# Editing a nanobody against dimethylargininase

The target was a bacterial dimethylargininase: MTIAITRKPAESIAKCELTFIDRVAIDYAKAQEQHQAYCEALEACGVKVVRLAAEDDLPDSVFVEDTAIILDEVAIITPMGIASRRPEPARIEPDIKRFRPTLHIELPATIEGGDVMRLGKAIFVSLSTRTNAAGIEALRTLTAPYGYTVTAVTLQDCLHLKSACTALDDQTILLNRAWVDNSLFDGYTLVDVAADEAGAGNVVQANGSILMNSQYPHTAEIIEQEGYRVCTVDTSEFTKAEAAMTCMSLIIEDEKFD

The starting nanobody, numbered sequentially along its chain, was: QVQLQESGGGLVQPGGSLRLSCAASGLTYSSKYLGWFRQAPGKEREFVAMIRLINGRTDYADSVKGRFTISRDNGKNTVYLQMDSLKPEDTAVYYCAASKYFSGRGRLEEYATSWGQGTQVTVSS

Backbone model:
Amino acid sequence: MTIAITRKPAESIAKCELTFIDRVAIDYAKAQEQHQAYCEALEACGVKVVRLAAEDDLPDSVFVEDTAIILDEVAIITPMGIASRRPEPARIEPDIKRFRPTLHIELPATIEGGDVMRLGKAIFVSLSTRTNAAGIEALRTLTAPYGYTVTAVTLQDCLHLKSACTALDDQTILLNRAWVDNSLFDGYTLVDVAADEAGAGNVVQANGSILMNSQYPHTAEIIEQEGYRVCTVDTSEFTKAEAAMTCMSLIIEDEKFD
Amino acid sequence: QVQLQESGGGLVQPGGSLRLSCAASGLTYSSKYLGWFRQAPGKEREFVAMIRLINGRTDYADSVKGRFTISRDNGKNTVYLQMDSLKPEDTAVYYCAASKYFSGRGRLEEYATSWGQGTQVTVSS
């Protein structure tokens, strides 16, 4: 059974103004509606959604992806690369423990889940302002006993690895080639985002379906032509927070519920 | 437990065709891929073709693309390998395998959780 752990957006997300070019205010009521639609789209894909209560003292707490790295054997609780978010992993760890035993990476190592892309037993991880070399080495050490390989990847002109690329399955990577050094993806099938949709490389794969932002219709068509079932949802309020589709869930495949 | 039974091997002339079958039983949630591997005398076992059970997507080794087709019976857990335009280099024991994982990095044997006994394919020159 596929499970998604999600958290309702904090009202404080609507009060935060992020420093970026467009400085667009977030409509909290619309964000709540879009988050509900996101969860319903996951449920339509056959995913069981756990919807955690909002953490109003933590403006970014809806973005649960960054708090943990979910593997088949364990979940790794991550020390966030930015101090304001460091309480978040402790708040969600009890809910993760229902499905996975947990391991911890400790400061001064930092690593955020947005920098970690998994294809089966292969893990790709990027250095970023949020993920440092010590974080990557800690991940490699903790995952090696379970047969995972960890490959460091260099980013080009984007914030996180999963801003540039995500897995469509264990063999196939959706990517923007301009944003990531893709020479390390030899042996994988690569699917390019549409030329006019540079940001479309972030999608959620769950239960054989692909969930993506409705703003990327040309990339959705490309993915469908590759034989995937695509579901779309409008997450435009979270785009204003510099978030994408994978940011709002932790996806767990749990054989005990099958 | 997962059990895999290959059939359809035999002797064929170059340019000929052969269809292998793999009957699978006892598949679990962990059985995400079914596929074919082959081993020629004195060589390492190599990947041939794979099908993802949830959505039917396929993958092939470069050496067989355009000549071999993997397919699945909709009503049964049977996977087929249609082999056309056979060459002497295709001579091998062909194995059916079930796996939880498939990786483009090519450690496929470590990911297979179950193997069939194999069926001999011989392409006489």

Every structure and every effect on binding described here came from computation, not experiment.

## Step 1: Tyr29Lys/Gly104His/Arg105Pro

In the binder's CDR1, Tyr29 rested against target Glu255. In CDR3, the Gly104 backbone hydrogen-bonded to target Gln171, while Arg105 only grazed the surface. With all three edits, predicted association was on par with the starting design, which remained the current lead.

Lys29 lay against target Asp258, and neither His104 nor Pro105 held a steady contact. New bonds elsewhere, including a salt bridge from binder Arg57 to target Glu226, may have offset the losses.

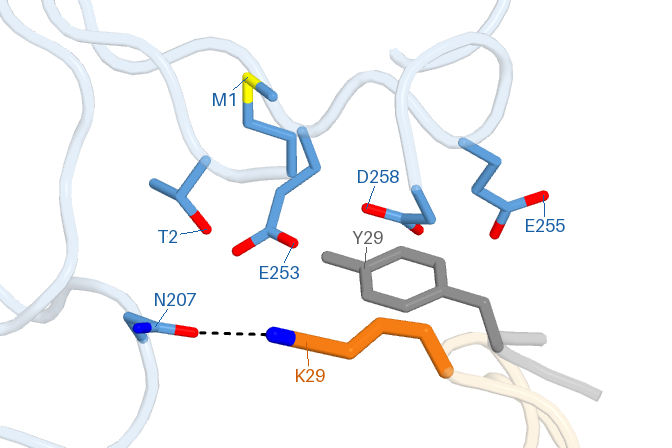
Tyr29Lys near target Glu255 and Asp258, with the old side chain gray, the new one orange and target residues blue. Dashes in these pictures mark polar contacts in a single prediction; the text counts only contacts that most of the models share.

## Step 2: Arg52Lys

Arg52, in CDR2, only brushed the target around Asp169 and Asp170. The Arg52Lys variant showed essentially unchanged predicted binding and was not kept.

Lys52 formed a salt bridge with target Asp169 and a hydrogen bond with Thr172. However, binder Arg57 lost its own bridge to Asp169, so one cation seemed simply to replace another.

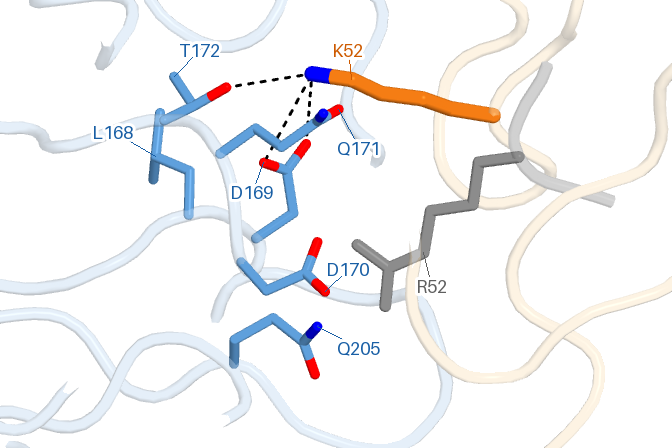
Arg52Lys beside target Asp169, Gln171 and Thr172.

## Step 3: Lys32His/Lys100Asp/Ser103Lys

Binder Lys32 and Lys100 formed salt bridges with target Glu253 and Asp72, respectively, while Ser103 hardly reached Gln171. When these edits were made, predicted binding went down, and they were dropped.

The variant could not be placed reliably on the target. Removing both lysines from acidic partners was a plausible cause, though no edit was isolated.

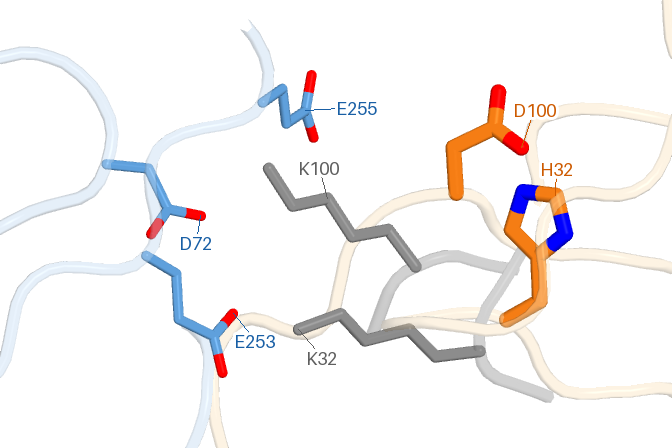
Lys32His and Lys100Asp, overlaid on the earlier pose, near target Asp72, Glu253 and Glu255.

## Step 4: Arg52Lys/Ile54Val/Thr58Gly

Within CDR2, Arg52 skimmed the target near Asp169, Ile54 sat against target Asn207 and Gly208, and Thr58 had no lasting contact. The computed verdict was improved binding, and this variant became the current lead.

Lys52 again engaged target Asp169 and Thr172, and Val54 nestled against Gly208 and Tyr228. Binder Asn55 bonded to the backbone of target Glu226, while Arg57 let go of Asp169 and Tyr228. Since Arg52Lys alone had been neutral, the gain probably required one or both companion edits, perhaps by letting the loop settle differently.

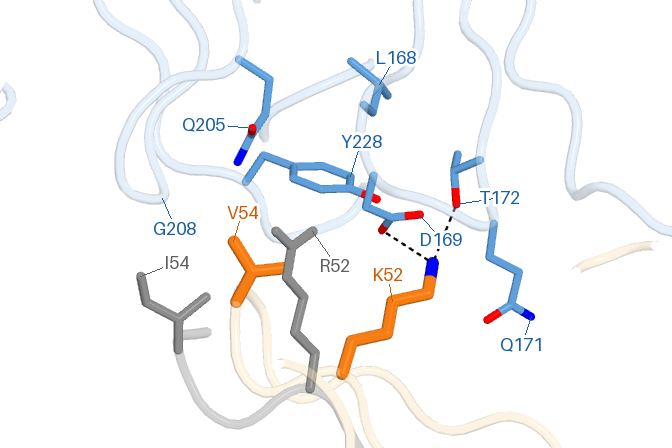
Arg52Lys and Ile54Val with target Asp169, Thr172, Gly208 and Tyr228.

## Step 5: Lys100Asp

In the current lead, CDR3 Lys100 formed salt bridges with target Asp72 and Glu255. For the binder carrying Lys100Asp, predicted association was strongly disfavored, and the lysine stayed.

No dependable pose emerged. Aspartate would put a negative charge between acidic groups, probably turning attraction into repulsion. This edit may also have contributed to the decline in step 3.

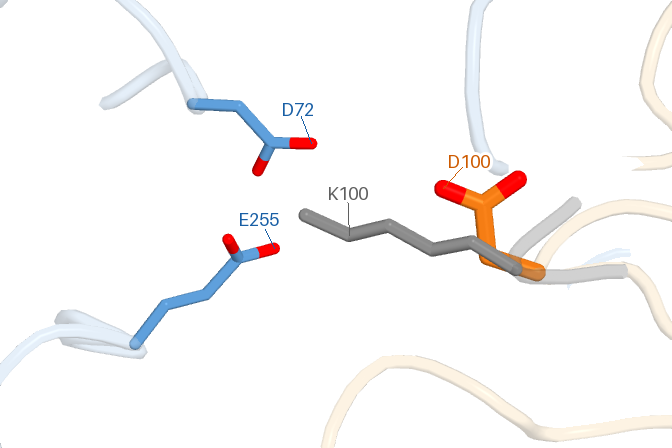
Lys100Asp, overlaid on the earlier pose, near target Asp72 and Glu255.

## Step 6: Ser30Lys

CDR1 Ser30 made only glancing contact with target Glu255 and Asp258. The Ser30Lys variant showed about the same predicted binding and was set aside.

Lys30 gained a salt bridge with target Glu255, but binder Lys100 lost its bridge to that residue. As in step 2, a new cation apparently took over a partner that was already engaged.

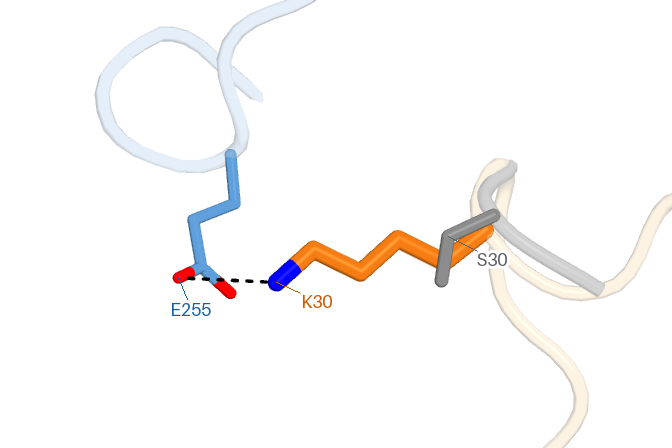
Ser30Lys beside target Glu255.

## Step 7: Phe102Thr

Phe102, in CDR3, leaned on target Gln171. With threonine there, predicted binding went up, and the variant became the current lead.

Thr102 leaned on the same glutamine, while binder Arg105 lost contact with target Thr151 and Tyr188. These contacts did not explain the gain, although a small polar residue might suit this polar patch better than an aromatic ring.

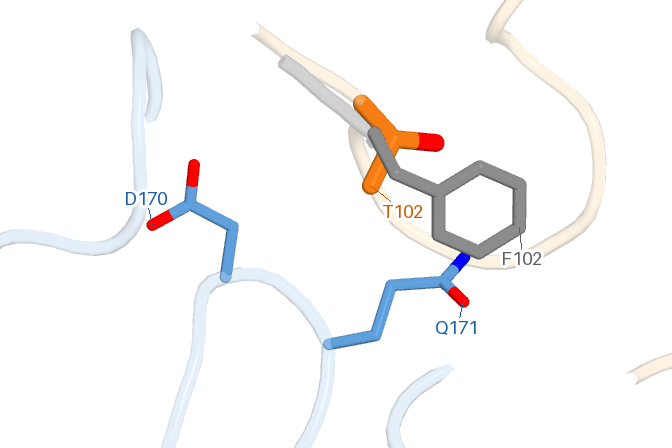
Phe102Thr near target Asp170 and Gln171.

## Step 8: Tyr29Asp

Binder Tyr29 now lay against target Glu253 and hydrogen-bonded to it. The computed verdict on Tyr29Asp was greatly reduced binding, so the tyrosine was retained.

The model found no convincing placement. Aspartate removed a broad ring and brought negative charge toward an acidic stretch of the target, and either change could have hurt.

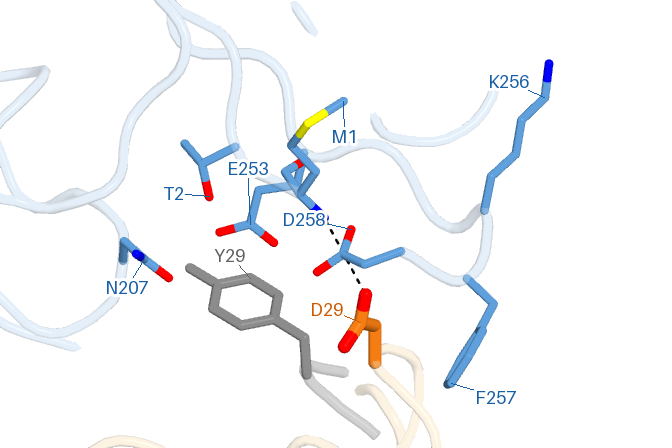
Tyr29Asp near target Met1, Glu253 and Asp258.

## Step 9: Thr102Asp

Binder Thr102 touched target Gln171 without hydrogen-bonding to it. For the binder carrying Thr102Asp, predicted association was strongly favored, making it the current lead.

Asp102 hydrogen-bonded to target Gln171 and, through its own backbone, to Asp170. Binder Lys52 also gained a hydrogen bond to Gln171, and Tyr33 closed against it. A short carboxylate can accept hydrogen bonds from a glutamine amide, and here it probably helped organize a network across the loops. Overall charge would have been a poor guide, given the target's nearby Asp170.

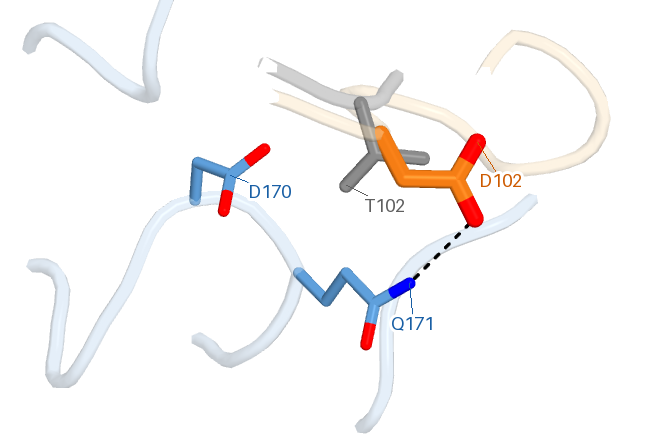
Thr102Asp with target Asp170 and Gln171.

## Step 10: Thr28Ile/Ser30Glu/Tyr111Ala

In CDR1, Thr28 touched target Phe257 and Ser30 hydrogen-bonded to Glu255. In CDR3, Tyr111 lay against target Lys121. This variant showed sharply reduced predicted binding and was discarded.

Its position on the target was uncertain. Glu30 may have repelled target Glu255, and Ala111 lacked the ring that had covered Lys121, but the effects could not be separated.

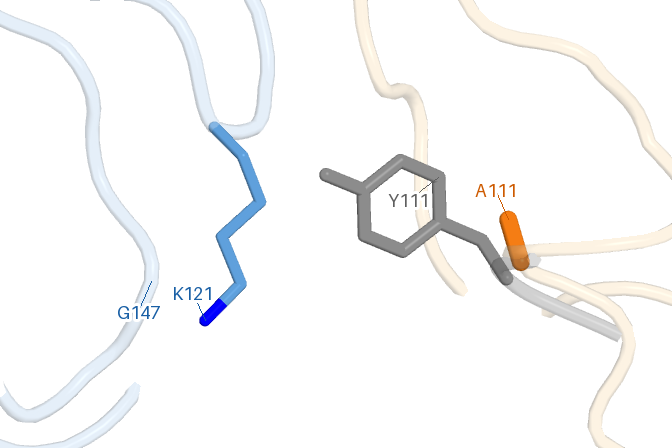
Tyr111Ala, overlaid on the earlier pose, near target Lys121 and Gly147.

## Step 11: Tyr33Leu/Asp102Ala/Gly104Glu

Binder Tyr33 and Asp102 both contacted target Asp170 and Gln171, and the Gly104 backbone hydrogen-bonded to target Tyr188. With these edits, predicted binding fell steeply, and the current lead stood.

No reliable complex was obtained. Leucine and alanine side chains cannot form hydrogen bonds, so the network around target Gln171 probably weakened, though Glu104 could also have been responsible.

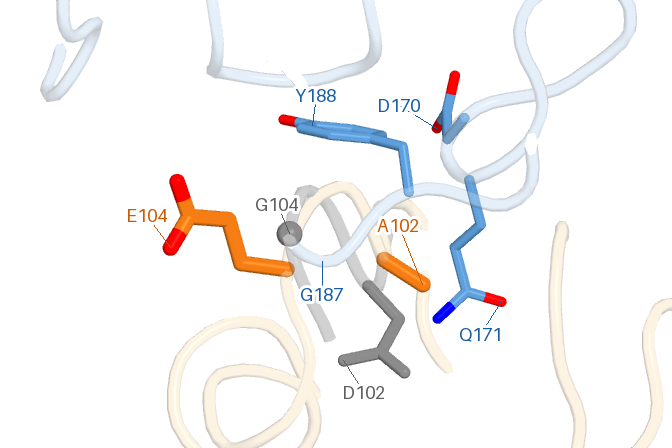
Asp102Ala and Gly104Glu near target Asp170, Gln171 and Tyr188.

## Step 12: Tyr29Lys

In the current lead, binder Tyr29 rested on target Met1. The computed verdict on Tyr29Lys was much weaker binding, and it was not adopted.

Lys29 scarcely reached target Asn207 and Asp258, and binder Tyr33 and Lys52 lost interactions with Gln171. Since aspartate had also fared poorly, the ring itself probably mattered. Lysine had been tolerated in step 1, but alongside other edits and in an earlier interface.

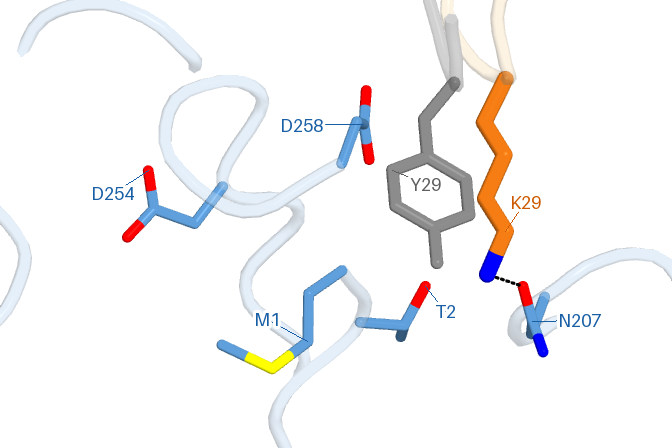
Tyr29Lys near target Met1, Asn207 and Asp258.

## Step 13: Asp102His

Binder Asp102 hydrogen-bonded to target Gln171 and, by its backbone, to Asp170. For the binder carrying Asp102His, predicted association was heavily disfavored, so aspartate stayed.

His102 still bonded to target Gln171, but the backbone bond to Asp170 disappeared, as did the links from binder Tyr33 and Lys52 to Gln171. Reaching the glutamine was apparently not enough, and the bulkier ring may have disturbed its neighbors.

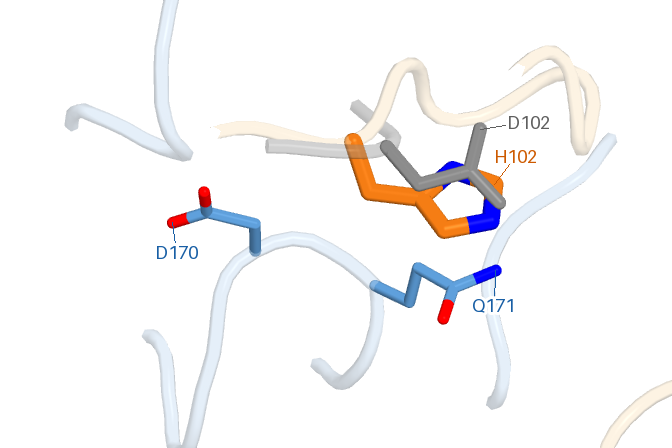
Asp102His beside target Asp170 and Gln171.

## Step 14: Gly104Ala

CDR3 Gly104 made a backbone hydrogen bond to target Tyr188. The Gly104Ala variant showed far lower predicted binding and was not carried forward.

Ala104 touched target Tyr188 without that bond. Binder Tyr101 lost contact with target Arg118 and Asp170, and Lys52 lost its bond to Gln171. Glycine may have allowed a close approach or backbone shape that even a methyl group disrupted. Histidine had been tolerated in step 1, when this position contacted Gln171 instead, so the need for glycine seemed specific to the later arrangement.

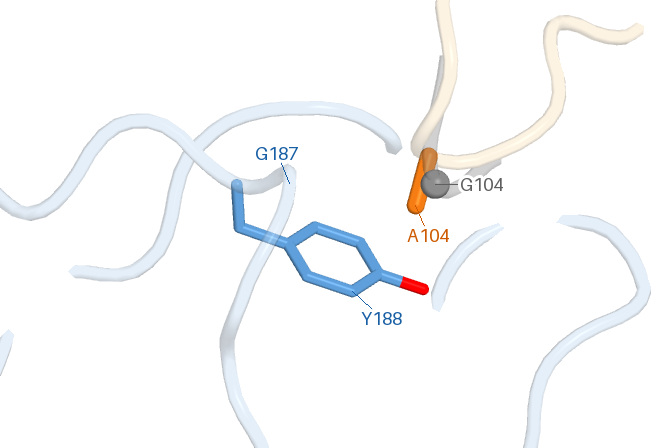
Gly104Ala near target Gly187 and Tyr188.

## Step 15: Tyr29Asp/Leu34Met/Lys52Arg

Binder Tyr29 rested on target Met1, Leu34 had no steady contact, and Lys52 bonded to target Asp169, Gln171 and Thr172. When these edits were made, predicted binding dropped sharply, and the current lead was unchanged.

The variant lacked a trustworthy pose. Tyr29Asp had been very damaging alone in step 8 and could have sufficed here, leaving the other edits' effects unknown.

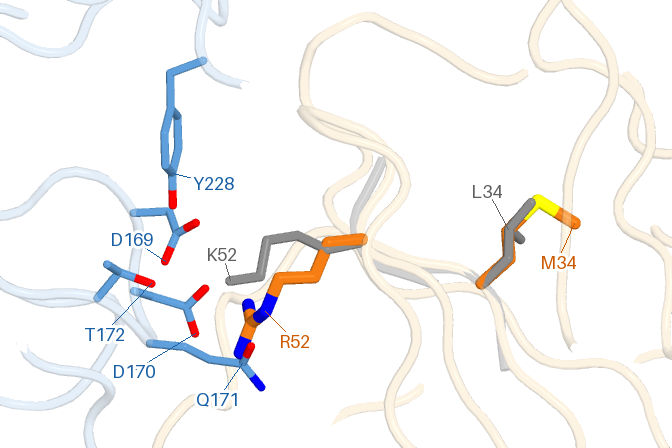
Lys52Arg and Leu34Met, overlaid on the earlier pose, with target Asp169, Gln171 and Thr172.

## What the predictions favored

The best design came from step 9 and carried Arg52Lys/Ile54Val/Thr58Gly/Phe102Asp. Its interface was modelled with confidence, and its predicted binding was far better than the starting design's.

Its sequence was: QVQLQESGGGLVQPGGSLRLSCAASGLTYSSKYLGWFRQAPGKEREFVAMIKLVNGRGDYADSVKGRFTISRDNGKNTVYLQMDSLKPEDTAVYYCAASKYDSGRGRLEEYATSWGQGTQVTVSS

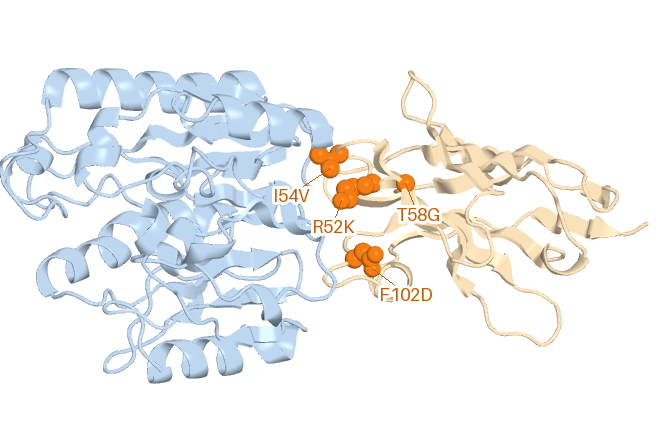
The final complex, with the target pale blue, the binder pale orange and side chains that differ from the start as orange spheres.

The predictions favored a polar network around target Asp169, Asp170 and Gln171, supplied by binder Tyr33, Lys52 and Asp102. At binder position 102, short aspartate did best, threonine beat phenylalanine, and histidine fell well short of aspartate. Lys52 and the compact Val54 helped as part of a set with Gly58.

The models also favored a positive side chain at binder position 100, facing target Asp72 and Glu255, along with tyrosine at 29 and glycine at 104. Binder Lys32 paired with target Glu253, Tyr101 lay across Asp72 and Lys121, and Tyr111 also covered Lys121, though none of these was tested alone.

In the later designs, the predictions argued against aspartate at binder position 100, either charge in place of Tyr29, and even a small side chain at 104. A new cation brought no predicted gain on its own when it merely took an acidic partner from another binder residue.